# Designing a minibinder against a universal stress protein

A phenylalanine on a loop marks one end of this binding site, and a helical stretch of leucines and glutamates runs on from it. The target is a universal stress protein from Enterobacterales, and the binder has 64 residues. The structures here are modeled, so every effect on binding is a prediction, not a measurement.

Target sequence: MSYRRVLVAVAQAPDSIKLVEKAIAIVRPYQGEITLLTLCNEADLCSSFAGSMLGSLRELIHEEANLFLEQLRSQADYPISRTIICNGELADGVIYACNESPVDLVICGNHCEGFLKRILNSATHIIDKTHTDVLIVPL

Starting binder: GYHPPPYRTIPATKEQAEKLAKFARERGVEVEKVEDNKVIFKIKDMKGVQDLMAVLLEFIKENQ

This is the structural model for those sequences.
Amino acid sequence: MSYRRVLVAVAQAPDSIKLVEKAIAIVRPYQGEITLLTLCNEADLCSSFAGSMLGSLRELIHEEANLFLEQLRSQADYPISRTIICNGELADGVIYACNESPVDLVICGNHCEGFLKRILNSATHIIDKTHTDVLIVPL
Amino acid sequence: GYHPPPYRTIPATKEQAEKLAKFARERGVEVEKVEDNKVIFKIKDMKGVQDLMAVLLEFIKENQ
């Protein structure tokens, strides 16, 4: 068994490169593929005042996520095959990505403050829906 | 490498444009130009994007 198609779910944080490095170590012997996935930072706004400003805000949120992924790509010592930016729940984004293309391994991080419970719940959800191996990496 | 400074155009009414520009300047966000229907911001990097996001969010919330 080999992990040739690895998806890395990253938070927008400076230590997310450590997850990418783990994925690289796994796929490099097989010349495998890496997909990066992150969430948009979404604002729950409903405002008639905002109008067209709200569209501009959503564009900035997406741009922030994209700049973060490009920063990781530039830091990576290995090609990144695909990047995905999702709205909403992490597990739903990962499940969608796994259904669109085969993934052998999902890598998730564990941050010190508050993310552990959310990541464990997400991993359980991903496993239930996709039957894909999940690796949780302490950060 | 060198990147040219990006600009971001935020649509606004005439009344909103002056208020948004003042609001942004008070929070250290660089305003390039204010027009009757928009405010143009200068964004150089990821921090600039984050700062403008925060300003827009706060401005919208305070004027709901």

Each candidate mutates the parent sequence, the best binder so far. Residues belong to the binder unless marked as the target's.

## Ile60→Val + Lys61→Leu

In helix 2, Ile60 rests against target Leu45, Ala50 and Met53, while Lys61 has no steady contact. Does this pair raise, lower or preserve predicted binding?

Result: It lowers it, and no reliable pose emerges. Valine may be too short for this greasy patch, though Leu61 could also be responsible.

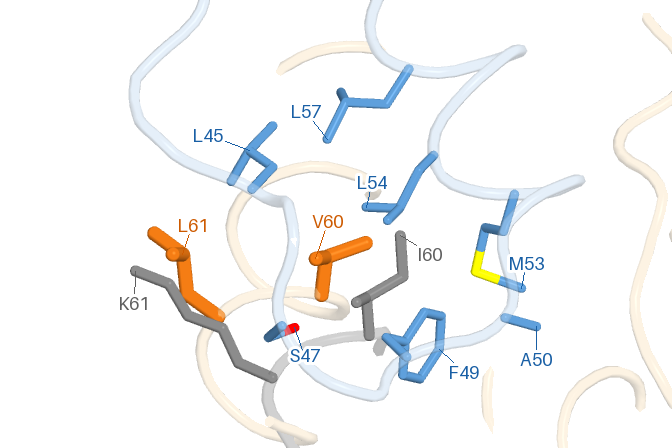
Ile60→Val + Lys61→Leu near target Leu45, Ala50 and Met53, with old side chains gray, new ones orange and target residues blue. Throughout, dashed lines are the polar contacts of just the one model drawn; the text goes by what most predictions agree on, which may be fewer bonds.

## Leu52→Glu + Leu57→Ala

Also in helix 2, Leu52 meets target Leu60, and Leu57 grazes target Ala43, Leu45 and Leu57. What is the predicted impact?

Result: Strongly negative, with no dependable pose. Burying a charge against leucine is probably costly, and alanine removes nonpolar surface.

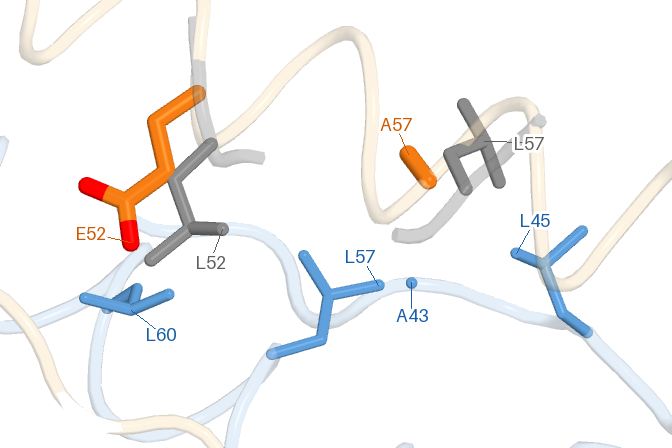
Leu52→Glu + Leu57→Ala near target Leu45, Leu57 and Leu60.

## Ile10→Val + Met46→Tyr

Ile10, in strand 1, brushes target Met53 and Ser56. Met46, in helix 2, contacts target Leu67. Should binding rise or fall relative to the parent sequence?

Result: Rise, the prediction says, and both mutations carry forward. Val10 settles on target Ser56, and Tyr46 spans target Glu64, Leu67 and Gln71. The broad ring plausibly covers more of the helix, though valine may contribute.

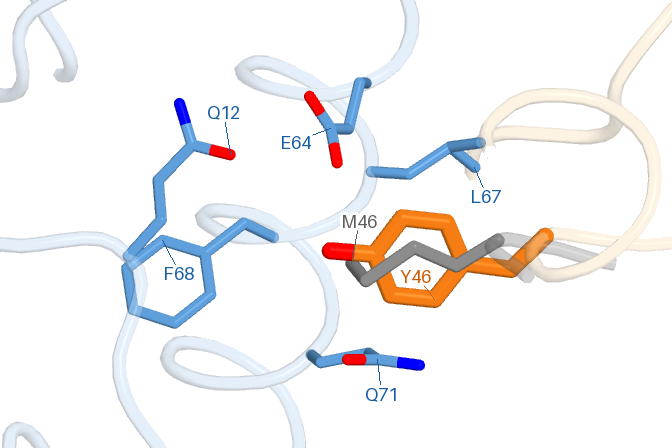
Met46→Tyr beside target Glu64, Leu67 and Gln71.

## Tyr2→Phe + Val10→Leu

Tyr2, on a loop, hydrogen-bonds to target Glu63 and touches target Leu67. Val10 sits on target Ser56. Is predicted binding raised, lowered or preserved?

Result: Sharply lowered. Phe2 keeps only target Leu67, while Leu10 stays on target Ser56. Losing the hydroxyl's hydrogen bond may hurt, and leucine may suit the strand less than β-branched valine.

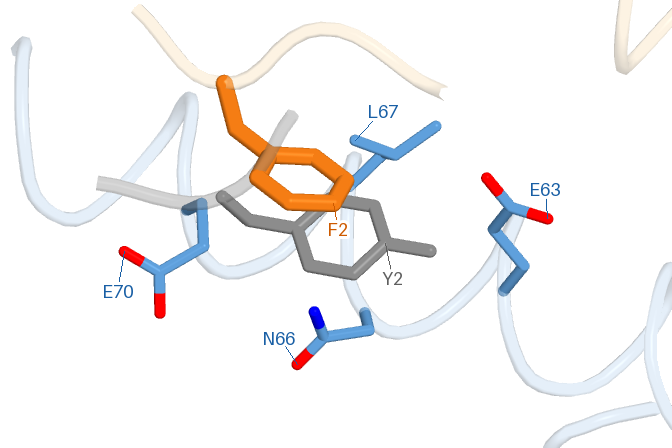
Tyr2→Phe beside target Glu63 and Leu67.

## Leu56→Arg + Leu57→Phe

In helix 2, Leu56 lies against target Ser56, Leu57 and Leu60, and Leu57 against target Leu45. How should this pair affect binding?

Result: Very negatively, in the prediction, and the pose becomes uncertain. Arginine brings charge among leucines, and phenylalanine may crowd its neighbors.

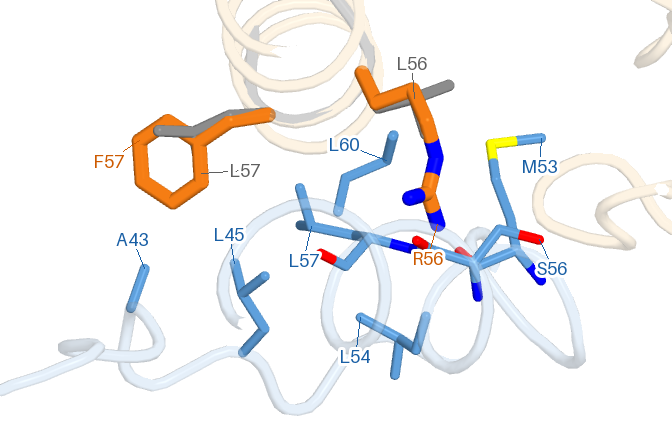
Leu56→Arg + Leu57→Phe, overlaid on the earlier pose, near target Leu45, Leu57 and Leu60.

## Tyr46→Phe + Leu56→Met

Tyr46 covers target Glu64, Leu67 and Gln71, and Leu56 meets target Ser56, Leu57 and Leu60. Would you expect stronger or weaker binding?

Result: Neither, most likely, so the parent sequence stays. Phe46 keeps the same partners, suggesting that the ring matters more than its hydroxyl. Met56, still nonpolar, contacts target Met53 and Leu57.

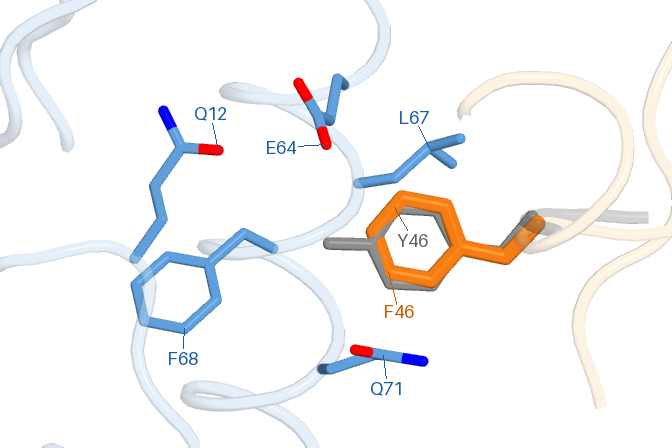
Tyr46→Phe beside target Glu64, Leu67 and Gln71.

## Val49→Pro + Leu57→Ile

Val49, in helix 2, touches target Glu63, Glu64 and Leu67, while Leu57 touches target Leu45. Does predicted binding rise, fall or hold?

Result: It falls. Pro49 only skims target Leu60, Ile57 shifts to target Leu57, and Tyr46 loses target Glu64 and Leu67. Proline, lacking a backbone NH, may distort the helix.

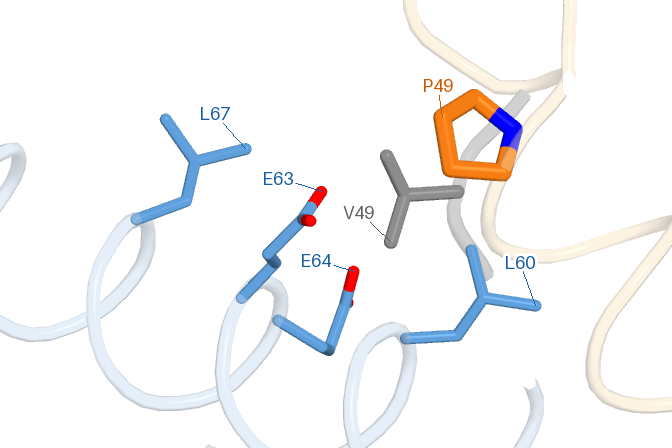
Val49→Pro near target Leu60, Glu63, Glu64 and Leu67.

## Met53→Trp + Phe59→Trp

Along helix 2, Met53 nestles against target Leu60, Ile61 and Glu64, and Phe59 against target Phe49 and Met53. How would you describe the likely impact?

Result: Strongly negative for predicted binding, with no convincing pose. Tryptophan may be too bulky at either position.

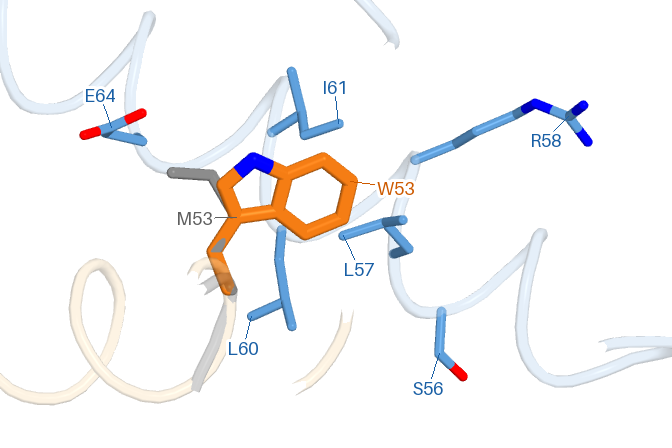
Met53→Trp, overlaid on the earlier pose, near target Leu60, Ile61 and Glu64.

## Gly1→Ser + Met53→Ile

Gly1, at the chain's tip, has no lasting contact. Met53 faces target Leu60, Ile61 and Glu64. Should this candidate bind more or less tightly than the parent sequence?

Result: More tightly, by prediction, and both mutations are kept. Ser1 stays free, Ile53 retains the same partners, and Thr9 gains a backbone hydrogen bond to target Ser56. Isoleucine may fill the space with less flexibility to lose, though it is not tested alone.

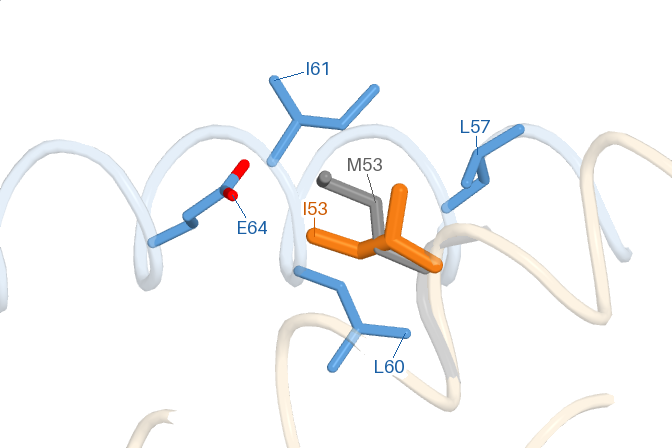
Met53→Ile among target Leu57, Leu60, Ile61 and Glu64.

## Pro11→Gln + Leu52→Trp

Pro11, in strand 1, contacts target Ser52, and Leu52 contacts target Leu60. Does the pair raise, lower or preserve predicted binding?

Result: It lowers it greatly, leaving no trustworthy pose. Tryptophan may overfill the space beside target Leu60, but glutamine's share is unknown.

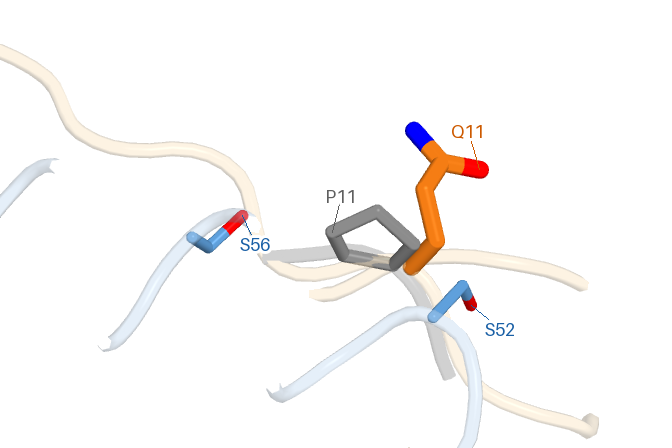
Pro11→Gln, overlaid on the earlier pose, near target Ser52 and Ser56.

## Val10→Leu + Ile53→Phe

Val10 now touches target Met53 and Ser56, while Ile53 meets target Leu60, Ile61 and Glu64. What impact is predicted?

Result: A large negative one. Both replacements keep those partners, but Arg8's salt bridge to target Glu63 disappears, as do hydrogen bonds from Thr9 and Gln50. The larger side chains may nudge these polar groups out of alignment.

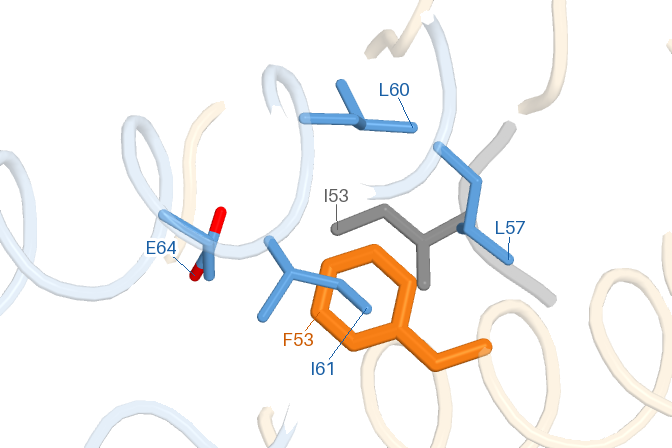
Ile53→Phe among target Leu57, Leu60, Ile61 and Glu64.

## Pro11→Leu + Ile43→Ala

Pro11 rests on target Ser52, and loop residue Ile43 has no regular target partner. Is binding expected to go up or down?

Result: Up, most likely, and both mutations join the parent sequence. Ala43 stays off the target. Leu11 keeps target Ser52 and forms a backbone hydrogen bond to target Ser56, replacing Thr9's. Removing proline frees a backbone NH, a plausible explanation, although Ala43 could help indirectly.

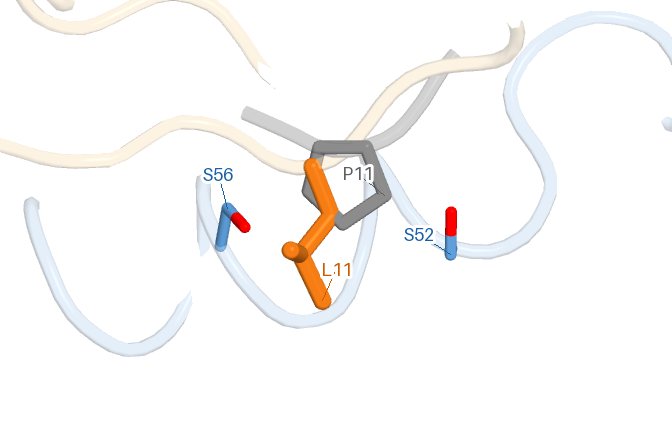
Pro11→Leu beside target Ser52 and Ser56.

## Ile53→Leu + Ile60→Trp

Ile53 contacts target Leu57, Leu60, Ile61 and Glu64. Ile60 contacts target Leu45, Ala50 and Met53. Is predicted binding raised, lowered or preserved?

Result: Lowered by a wide margin. Leu53 holds only target Ile61, and Trp60 moves onto target Leu45, Ser48, Phe49 and Leu57. Tryptophan's bulk or leucine's different branching may unseat the helix.

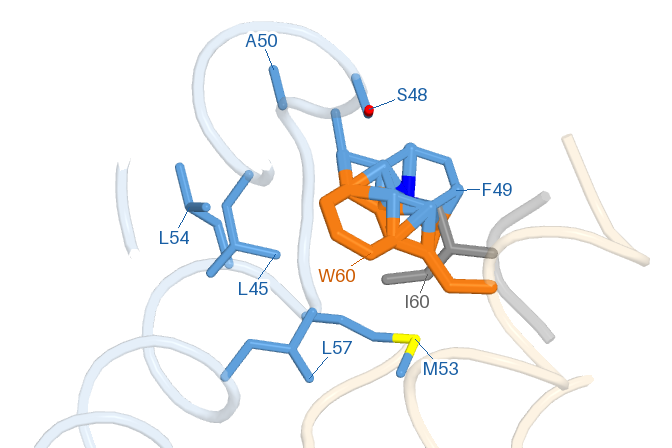
Ile60→Trp near target Leu45, Ser48, Phe49 and Leu57.

## Arg8→Lys + Gln50→Arg

Arg8, in strand 1, lies across target Leu60 and forms a salt bridge with target Glu63. Gln50, in helix 2, touches target Glu64. How would you rate the effect on binding?

Result: Strongly negative, as modeled. Lys8 merely brushes target Ser56, and Arg50 hardly reaches target Glu64. Positive charge alone seems insufficient, and arginine's reach and flat tip may matter at position 8.

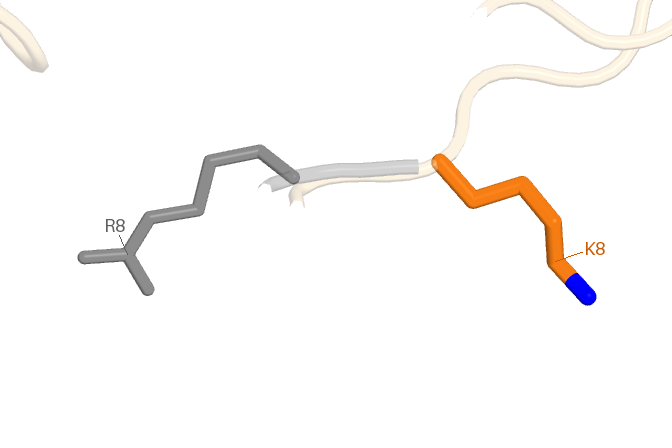
Arg8→Lys, with the old binder overlaid on the new pose and no target residue near enough to draw.

## Leu11→Ala + Ile60→Leu

Leu11 touches target Ser52 and bonds through its backbone to target Ser56. Ile60 meets target Leu45, Ala50 and Met53. Should binding strengthen or weaken?

Result: Neither, by prediction, and the parent sequence stands. Ala11 keeps both interactions, so a large side chain seems unnecessary. Leu60 retains only target Met53, and Gln16 and Phe59 leave target Phe49. The contacts don't explain why this costs so little.

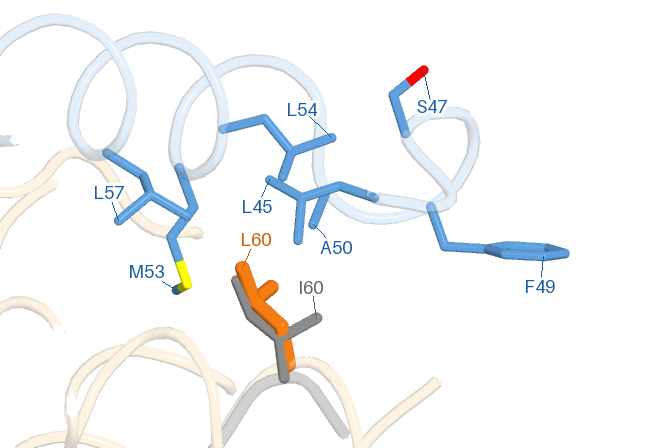
Ile60→Leu near target Leu45, Ala50 and Met53.

## Ser1→Gly + Leu11→Ser

Ser1 has no stable contact, while Leu11 engages target Ser52 and Ser56. Does predicted binding rise, fall or hold?

Result: It holds, and neither mutation is adopted. Gly1 remains free. Ser11 preserves the packing and backbone bond and adds its own hydrogen bond to target Ser56. Again, the backbone appears to be what counts.

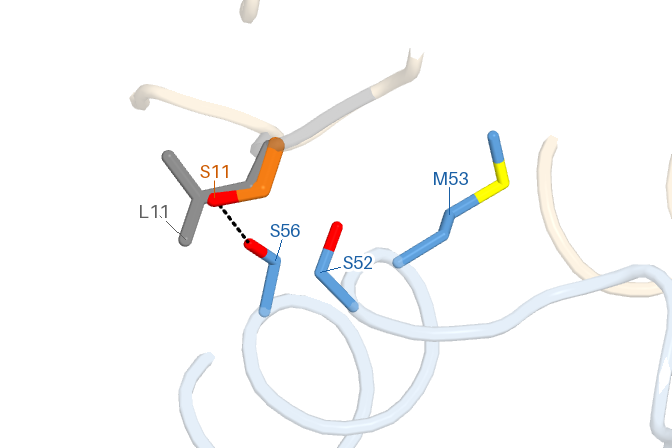
Leu11→Ser near target Ser52, Met53 and Ser56.

## Phe59→Thr + Gln64→His

Phe59 leans on target Phe49 and Met53. Gln64, at the chain's end, grazes target Leu45, Cys46 and Ser47. What is the predicted impact?

Result: Negligible, so the parent sequence is retained. Thr59 keeps target Phe49, and His64 skims target Ser47. Glu15 and Lys19 gain contact with target Phe49, perhaps compensating for the missing ring.

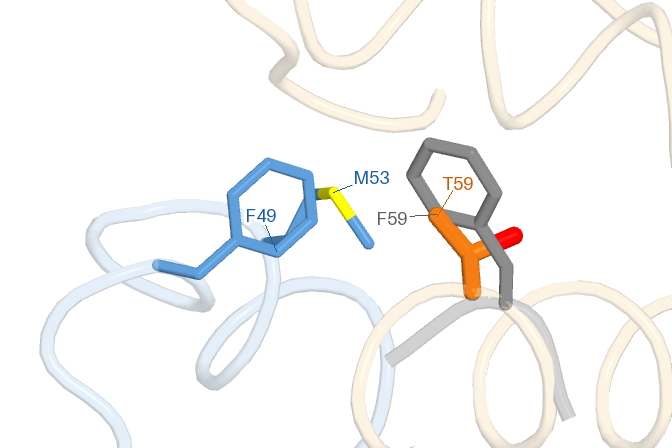
Phe59→Thr beside target Phe49 and Met53.

## What this target wants from a binder

The best design carries Gly1→Ser + Ile10→Val + Pro11→Leu + Ile43→Ala + Met46→Tyr + Met53→Ile. Its interface is confidently modeled, and its predicted binding is far better than the starting binder's.

Final binder: SYHPPPYRTVLATKEQAEKLAKFARERGVEVEKVEDNKVIFKAKDYKGVQDLIAVLLEFIKENQ

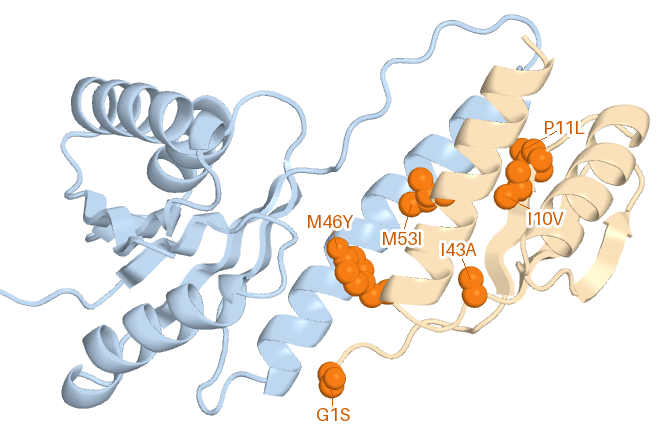
The final complex, with the target pale blue, the binder pale orange and side chains that differ from the start as orange spheres.

The predictions favor medium-sized nonpolar side chains along helix 2: Leu52, Ile53, leucine or methionine at 56, and Leu57 against target Leu57, Leu60 and Ile61, with isoleucine or leucine at 60 near target Met53. They also favor an aromatic ring at 46, over target Leu67. Position 59, beside target Phe49, can manage without one.

Around this core, the favored features are Arg8 and Tyr2 pairing with target Glu63, a compact Val10, and a residue at 11 whose backbone can hydrogen-bond to target Ser56. Leucine, alanine and serine all do so.

Because the mutations come in pairs, individual blame is uncertain. Still, the predictions argue against charge at 52 or 56, proline at 49, leucine at 10, and bulky rings at 52, 53, 57 or 60.